The target is adenosylcobinamide kinase from a Deltaproteobacteria bacterium.

Target sequence: MAEKEVIFFTGGARSGKSAAAQLEAEGLEGQLVYLATAEVRDDEMADRVKKHQLVRGARWSTLEEPLDLAGALRSIGEDKGGVLVDCLTLWTSNLLERHHGDVDSILAMVDEFISELQKRRLNVVVVTNETGSGIVPIEPLARSFRDLAGTINQRVAAVADRAYLVVSGLPLRLGKS

Starting minibinder sequence: SNAAKYAFYFELVRALGEALEVPEKDIEKYEKLLEKAFKKADKAGSTSDKSIRKAADKVMNLFQYYALEQ

All structures and effects described here come from computation, and none has been measured in an experiment.

## Round 1: D49N

What happens when D49N removes a negative charge from helix 3 of the binder?

Prediction: Computed binding goes down. The aspartate rests against target H100, whereas asparagine finds no lasting partner. Binder E21 also loses its hydrogen bond to the backbone of target A13, and binder R53 its salt bridge to target E39, so the cost may be partly indirect. The starting design remains the reference, the best design so far, on which each round builds.

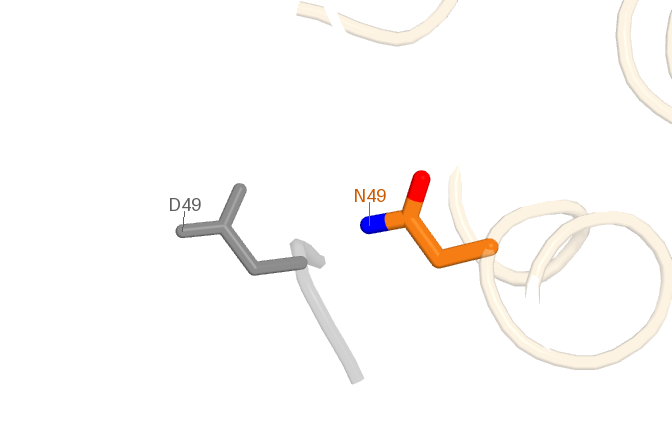
D49N, with the old binder laid onto the new pose, the old side chain gray and the new one orange; target residues, blue in close-ups, are too distant to appear. These views use one predicted model apiece and draw its polar contacts as dashes; the text counts only contacts that most of the models share.

## Round 2: L62R and Y65V

How does helix 3 respond to L62R, which adds a charge, together with Y65V, which trades a ring for a small branched side chain?

Prediction: The pair is computed to be favorable and enters the reference. Valine keeps the tyrosine's contact with target R48 and adds target M45, perhaps a closer nonpolar fit. Binder R62 has no consistent partner here, and binder R53 loses its salt bridges to target E39 and E97. Neither substitution can be credited alone.

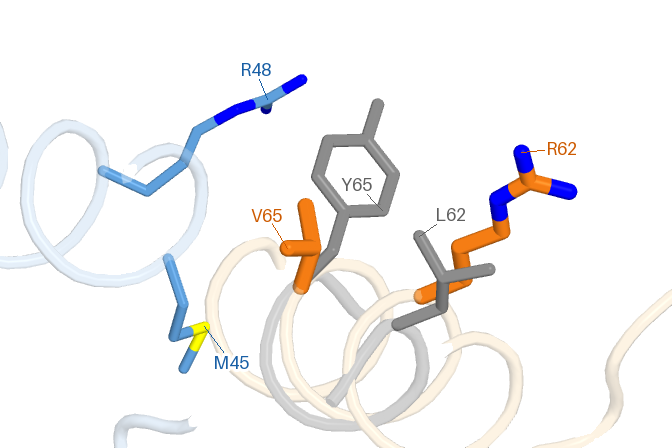
Y65V and L62R, with target M45 and R48.

## Round 3: Q64R

Does Q64R, bringing a longer, positive side chain to helix 3, suit the target?

Prediction: Computed binding goes down. Arginine still lies against target E39, M45 and L90, but gives up the glutamine's contact with target A38 and its hydrogen bond to the E39 backbone. It also sits near target R41, where like charges probably repel.

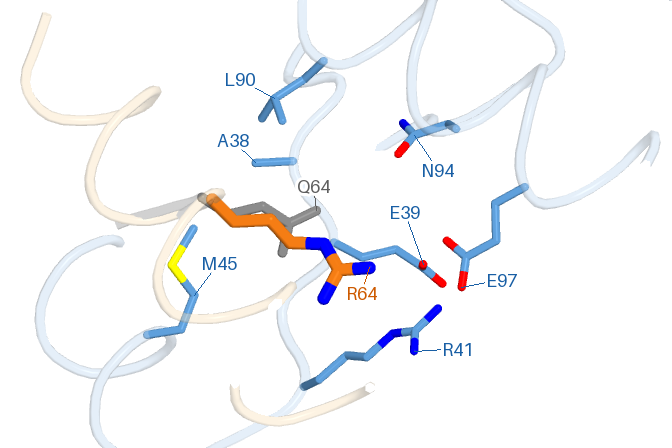
Q64R amid target A38, E39, R41, M45 and L90.

## Round 4: A15L

What does the extra nonpolar bulk of A15L do in helix 1?

Prediction: It is computed to be unfavorable. Leucine meets the same target residues as alanine, A142 and F145. Nearby, binder E11 loses its hydrogen bond to the backbone of target L141, and binder L12 leaves target L96 and E97. Although helix 3 gains some packing, the larger side chain seems to displace its neighbors.

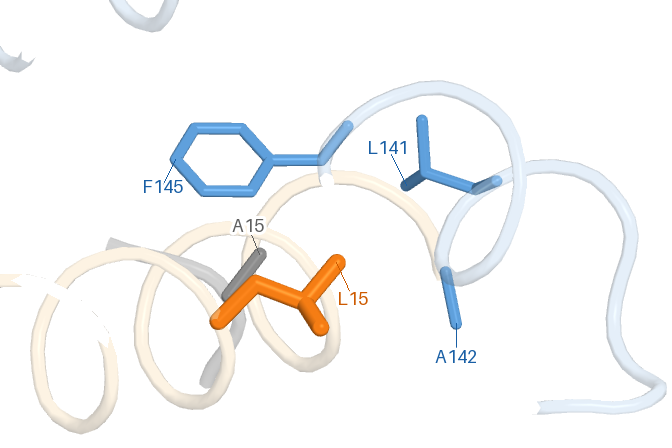
A15L beside target L141, A142 and F145.

## Round 5: F8N and L12V

Suppose F8N and L12V shrink two hydrophobic side chains in helix 1, making one polar. What follows?

Prediction: Computed binding goes down sharply. In the reference, binder F8 lies against target E97, H100 and L141, and binder L12 against target L96, E97 and L141. The variant cannot be placed reliably on the target, so its contacts are unknown. Lost hydrophobic packing is a plausible cause, but this round cannot divide it between the substitutions.

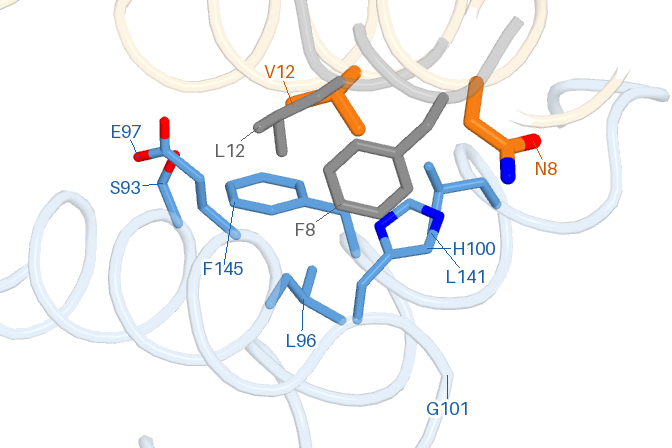
F8N and L12V, with target L96, E97, H100 and L141.

## Round 6: M60W

How does the design fare when M60W puts a large aromatic ring on helix 3?

Prediction: The substitution is computed to be unfavorable. Methionine only grazes target S93, and tryptophan brushes target R41, S93, N94 and E97 without settling against any. These contacts do not explain the decline.

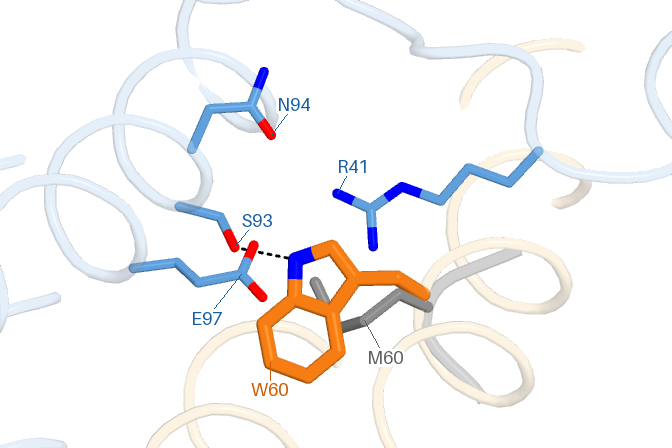
M60W near target R41, S93, N94 and E97.

## Round 7: E18Q

Does neutralizing a helix 1 glutamate with E18Q matter?

Prediction: Computed binding stays about the same, and the reference keeps E18. Glutamate skims target P137, while glutamine skims both that residue and target A142. The charge probably counts for little in so marginal a contact.

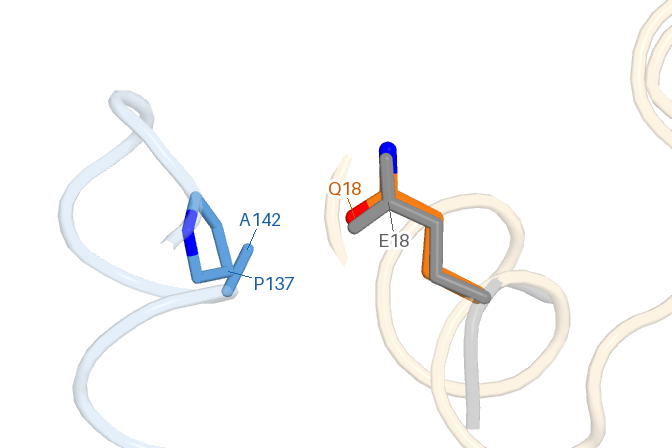
E18Q with target P137 and A142.

## Round 8: A19E and Q64R

What comes of combining a new negative charge in helix 1, A19E, with Q64R in helix 3?

Prediction: The combination is computed to be strongly unfavorable. Glutamate keeps the alanine's contact with target F145 and reaches target T89, neither of which offsets its charge. Arginine forms a salt bridge with target E97, but again approaches target R41 and lacks the hydrogen bond to target E39. Binder E11 and E21 lose their bonds to the target backbone too. Since Q64R alone costs less, A19E probably adds to the penalty.

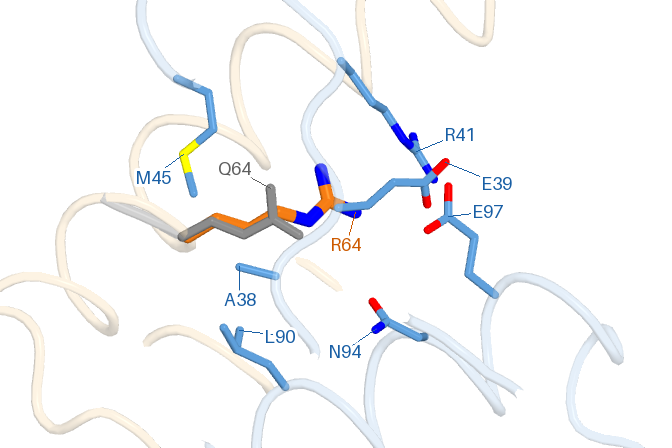
Q64R with target E39, R41, M45, L90 and E97.

## Round 9: L12Y

Is the larger, aromatic side chain of L12Y a match for this part of helix 1?

Prediction: Computed binding goes down by a large margin. Leucine nestles among target L96, E97 and L141, but with tyrosine no trustworthy arrangement of the complex emerges. A rigid ring with a polar tip may not fit the space that leucine fills.

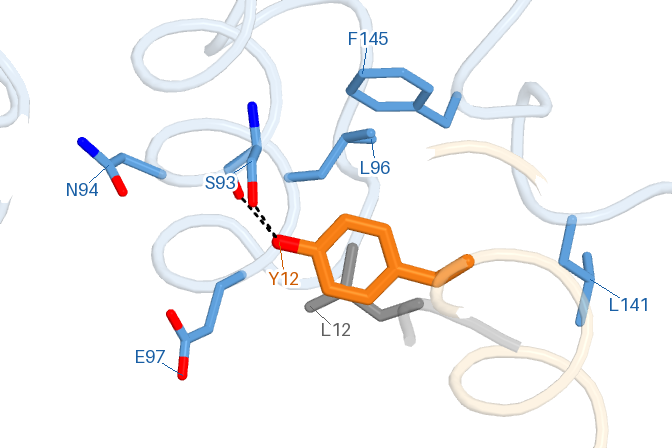
L12Y with target S93, L96, E97, L141 and F145.

## Round 10: D57E

What if D57E lengthens an acidic side chain in helix 3 by one carbon?

Prediction: The change is computed to be unfavorable. Both residues form a salt bridge with target R41. Glutamate also leans against that arginine and avoids the aspartate's closeness to target E97, so the contacts offer no clear reason for the result.

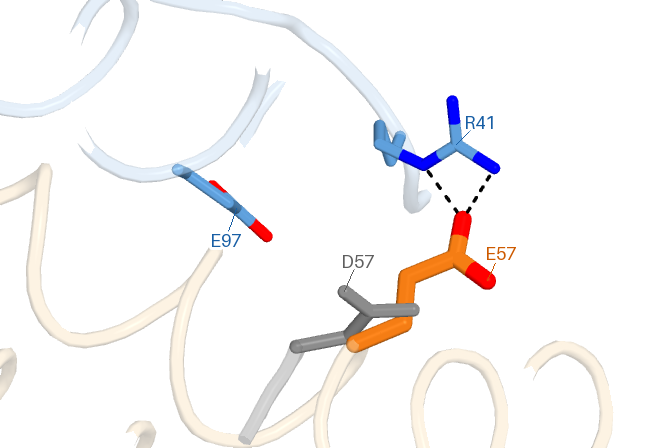
D57E with target R41 and E97.

## Round 11: V65D

V65D places a negative charge on helix 3, near target R48. Which way does the design move?

Prediction: Computed binding goes down. Aspartate retains the valine's contacts with target M45 and R48 and adds a salt bridge to the latter, while binder L12 loses touch with target L96. Shielding a charge from water beside methionine may cost more than the salt bridge returns.

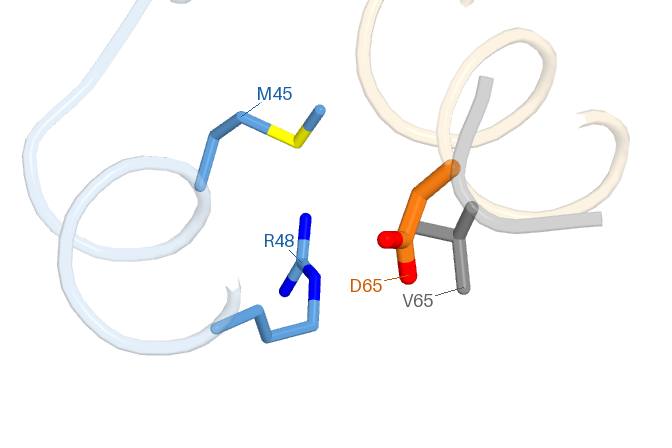
V65D beside target M45 and R48.

## Round 12: L12A and A15G

What is the effect of trimming two helix 1 side chains with L12A and A15G?

Prediction: Together they are computed to be unfavorable. Alanine at 12 no longer reaches target L96, E97 or L141. Glycine at 15 loses target A142 and keeps only a glancing contact with target F145. Binder F8 and E11 also let go of target L141, although the backbone of binder A19 gains a hydrogen bond to target N129. Reduced packing is the likely cost, with each substitution's share unknown.

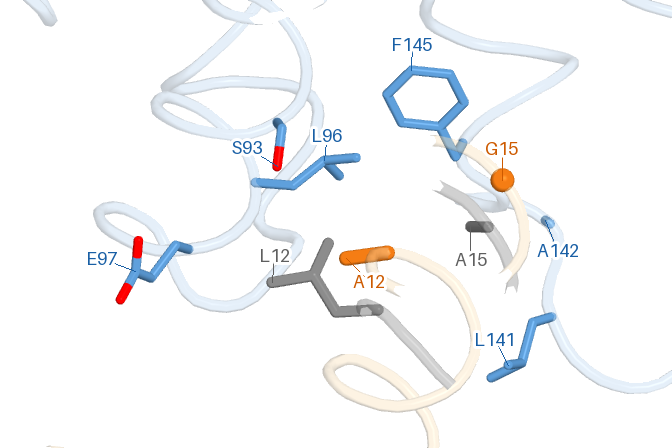
L12A and A15G, with target L96, E97, L141, A142 and F145.

## Round 13: L16S and L68I

How do a small polar residue in helix 1, L16S, and a shifted branch in helix 3, L68I, play out together?

Prediction: Computed binding is essentially unchanged, so the reference retains both leucines. Serine gives up packing against target L90 and S93, but hydrogen bonds to S93 and still meets target F145. Binder residue 68 switches from target H52 to target A38. Gains and losses may cancel, within or between the positions.

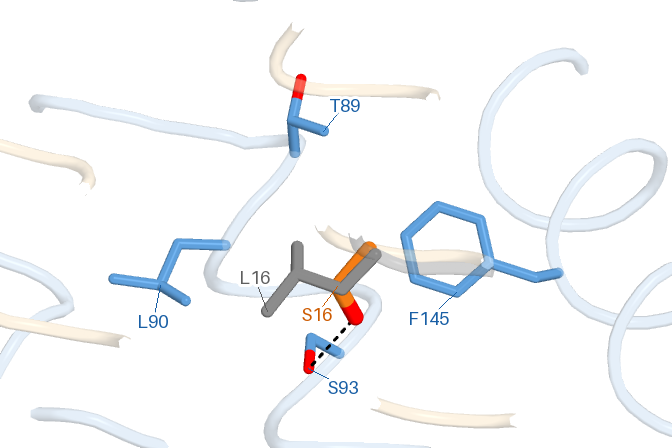
L16S with target T89, L90, S93 and F145.

## Round 14: A67V

Does the added volume of A67V, near the end of helix 3, make a difference?

Prediction: Computed binding goes down. Either side chain touches target L90, but with valine, binder E11 and E21 lose their hydrogen bonds to the backbones of target L141 and A13. The extra bulk may nudge the whole binder.

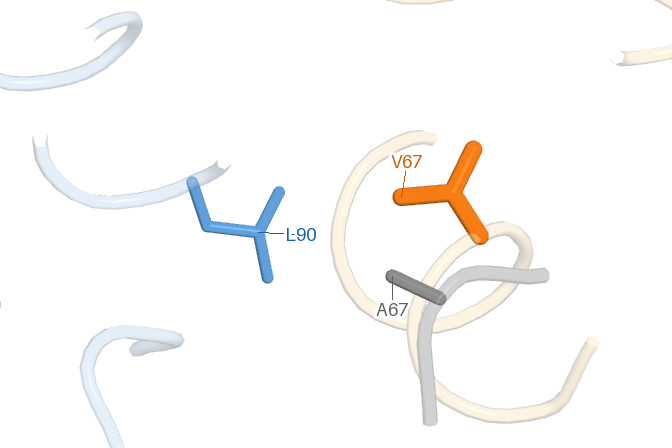
A67V next to target L90.

## Round 15: E69Y

What happens when E69Y exchanges a charge for an aromatic ring at the end of helix 3?

Prediction: Computed binding goes up greatly, and Y69 joins the reference. Glutamate offers a salt bridge to target R48. Tyrosine instead settles against target Y34, R48, V49 and H52, while its backbone hydrogen bonds to R48 and H52. Binder Q64 gains a hydrogen bond to target E97, and binder V65 and L68 reach target V40 and A38, respectively. The ring appears to anchor the helix in a partly aromatic patch.

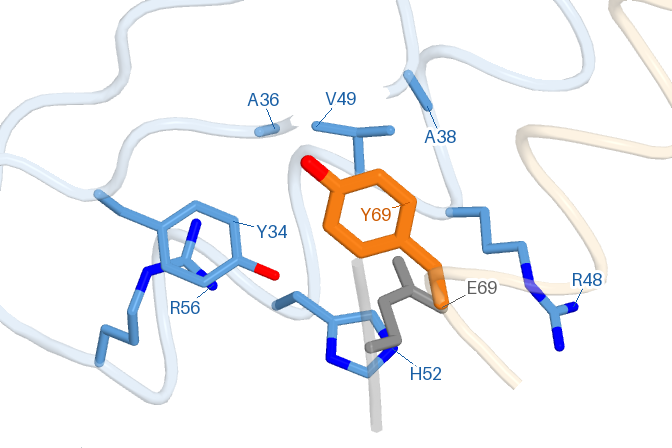
E69Y with target Y34, R48, V49 and H52, the old binder laid onto the new pose.

## Round 16: L20M

How does the unbranched, more flexible side chain of L20M fare in helix 1?

Prediction: It is computed to be favorable and is carried into the reference. Methionine preserves the leucine's contact with target T89 and extends to target C87, suggesting that its reach suits this spot. Elsewhere, binder L68 picks up target A36, while binder Q64 loses a hydrogen bond to target N94.

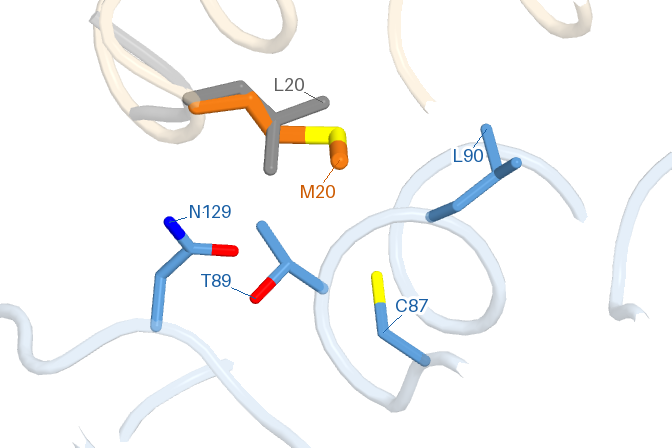
L20M with target C87, T89, L90 and N129.

## Round 17: L12V

What does L12V do in helix 1 when binder F8 is left in place?

Prediction: Computed binding goes down steeply, and leucine stays. In this reference it touches target S93, L96, E97 and L141, whereas valine hardly reaches S93. Binder F8 loses target H100, and binder E11 its hydrogen bond to target L141. Valine's shorter reach and weaker preference for helices may both matter. Size alone seems insufficient, since the pair containing L12A costs less, albeit in an earlier reference.

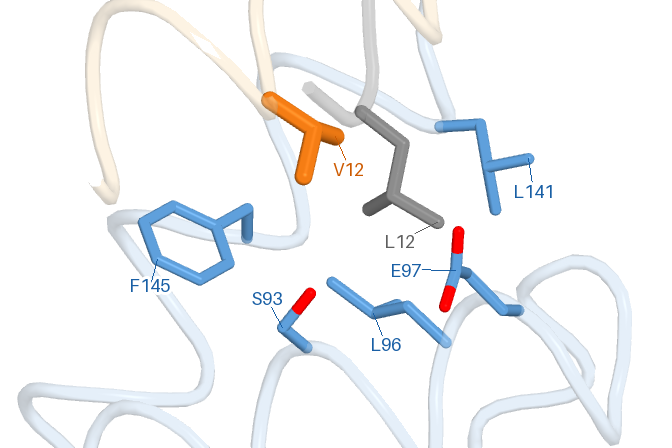
L12V with target S93, L96, E97, L141 and F145.

## What the predictions favor

The best design overall carries L20M, L62R, Y65V and E69Y. Its computed binding is far above that of the starting design, and its interface is predicted with confidence.

Final sequence: SNAAKYAFYFELVRALGEAMEVPEKDIEKYEKLLEKAFKKADKAGSTSDKSIRKAADKVMNRFQVYALYQ

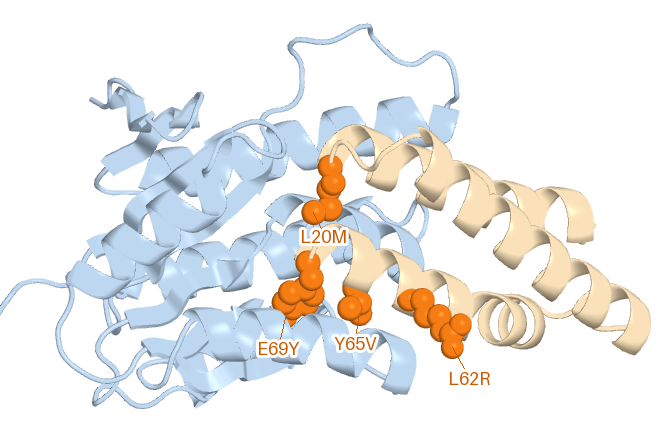
The final complex, with the target pale blue, the binder pale orange and the side chains that differ from the start as orange spheres.

On binder helix 1, the predictions favor closely fitted nonpolar side chains. Leucine at 12, alongside F8, covers the target surface around L96, E97 and L141. Alanines at 15 and 19 suit the approach to target F145, and methionine at 20 reaches target C87. Binder E11 and E21 hydrogen bond to the target backbone, and losing those bonds often accompanies lower computed binding.

On helix 3, the largest predicted gain comes from tyrosine at 69, against target Y34, R48, V49 and H52. Aspartate at 57 pairs with target R41, while neutral glutamine at 64 and small alanine at 67 meet target L90. Binder V65 and R62 are favored as a pair, and in the final model the arginine forms salt bridges with target D42 and E44.

The predictions argue against replacing binder L12 with valine or tyrosine, adding bulk at 15, 60 or 67, lengthening D57, or swapping D49 for asparagine. They also disfavor arginine at 64, aspartate at 65 and probably glutamate at 19. On this target, a new salt bridge does not guarantee better computed binding, and the clearest gains come with added aromatic or nonpolar packing.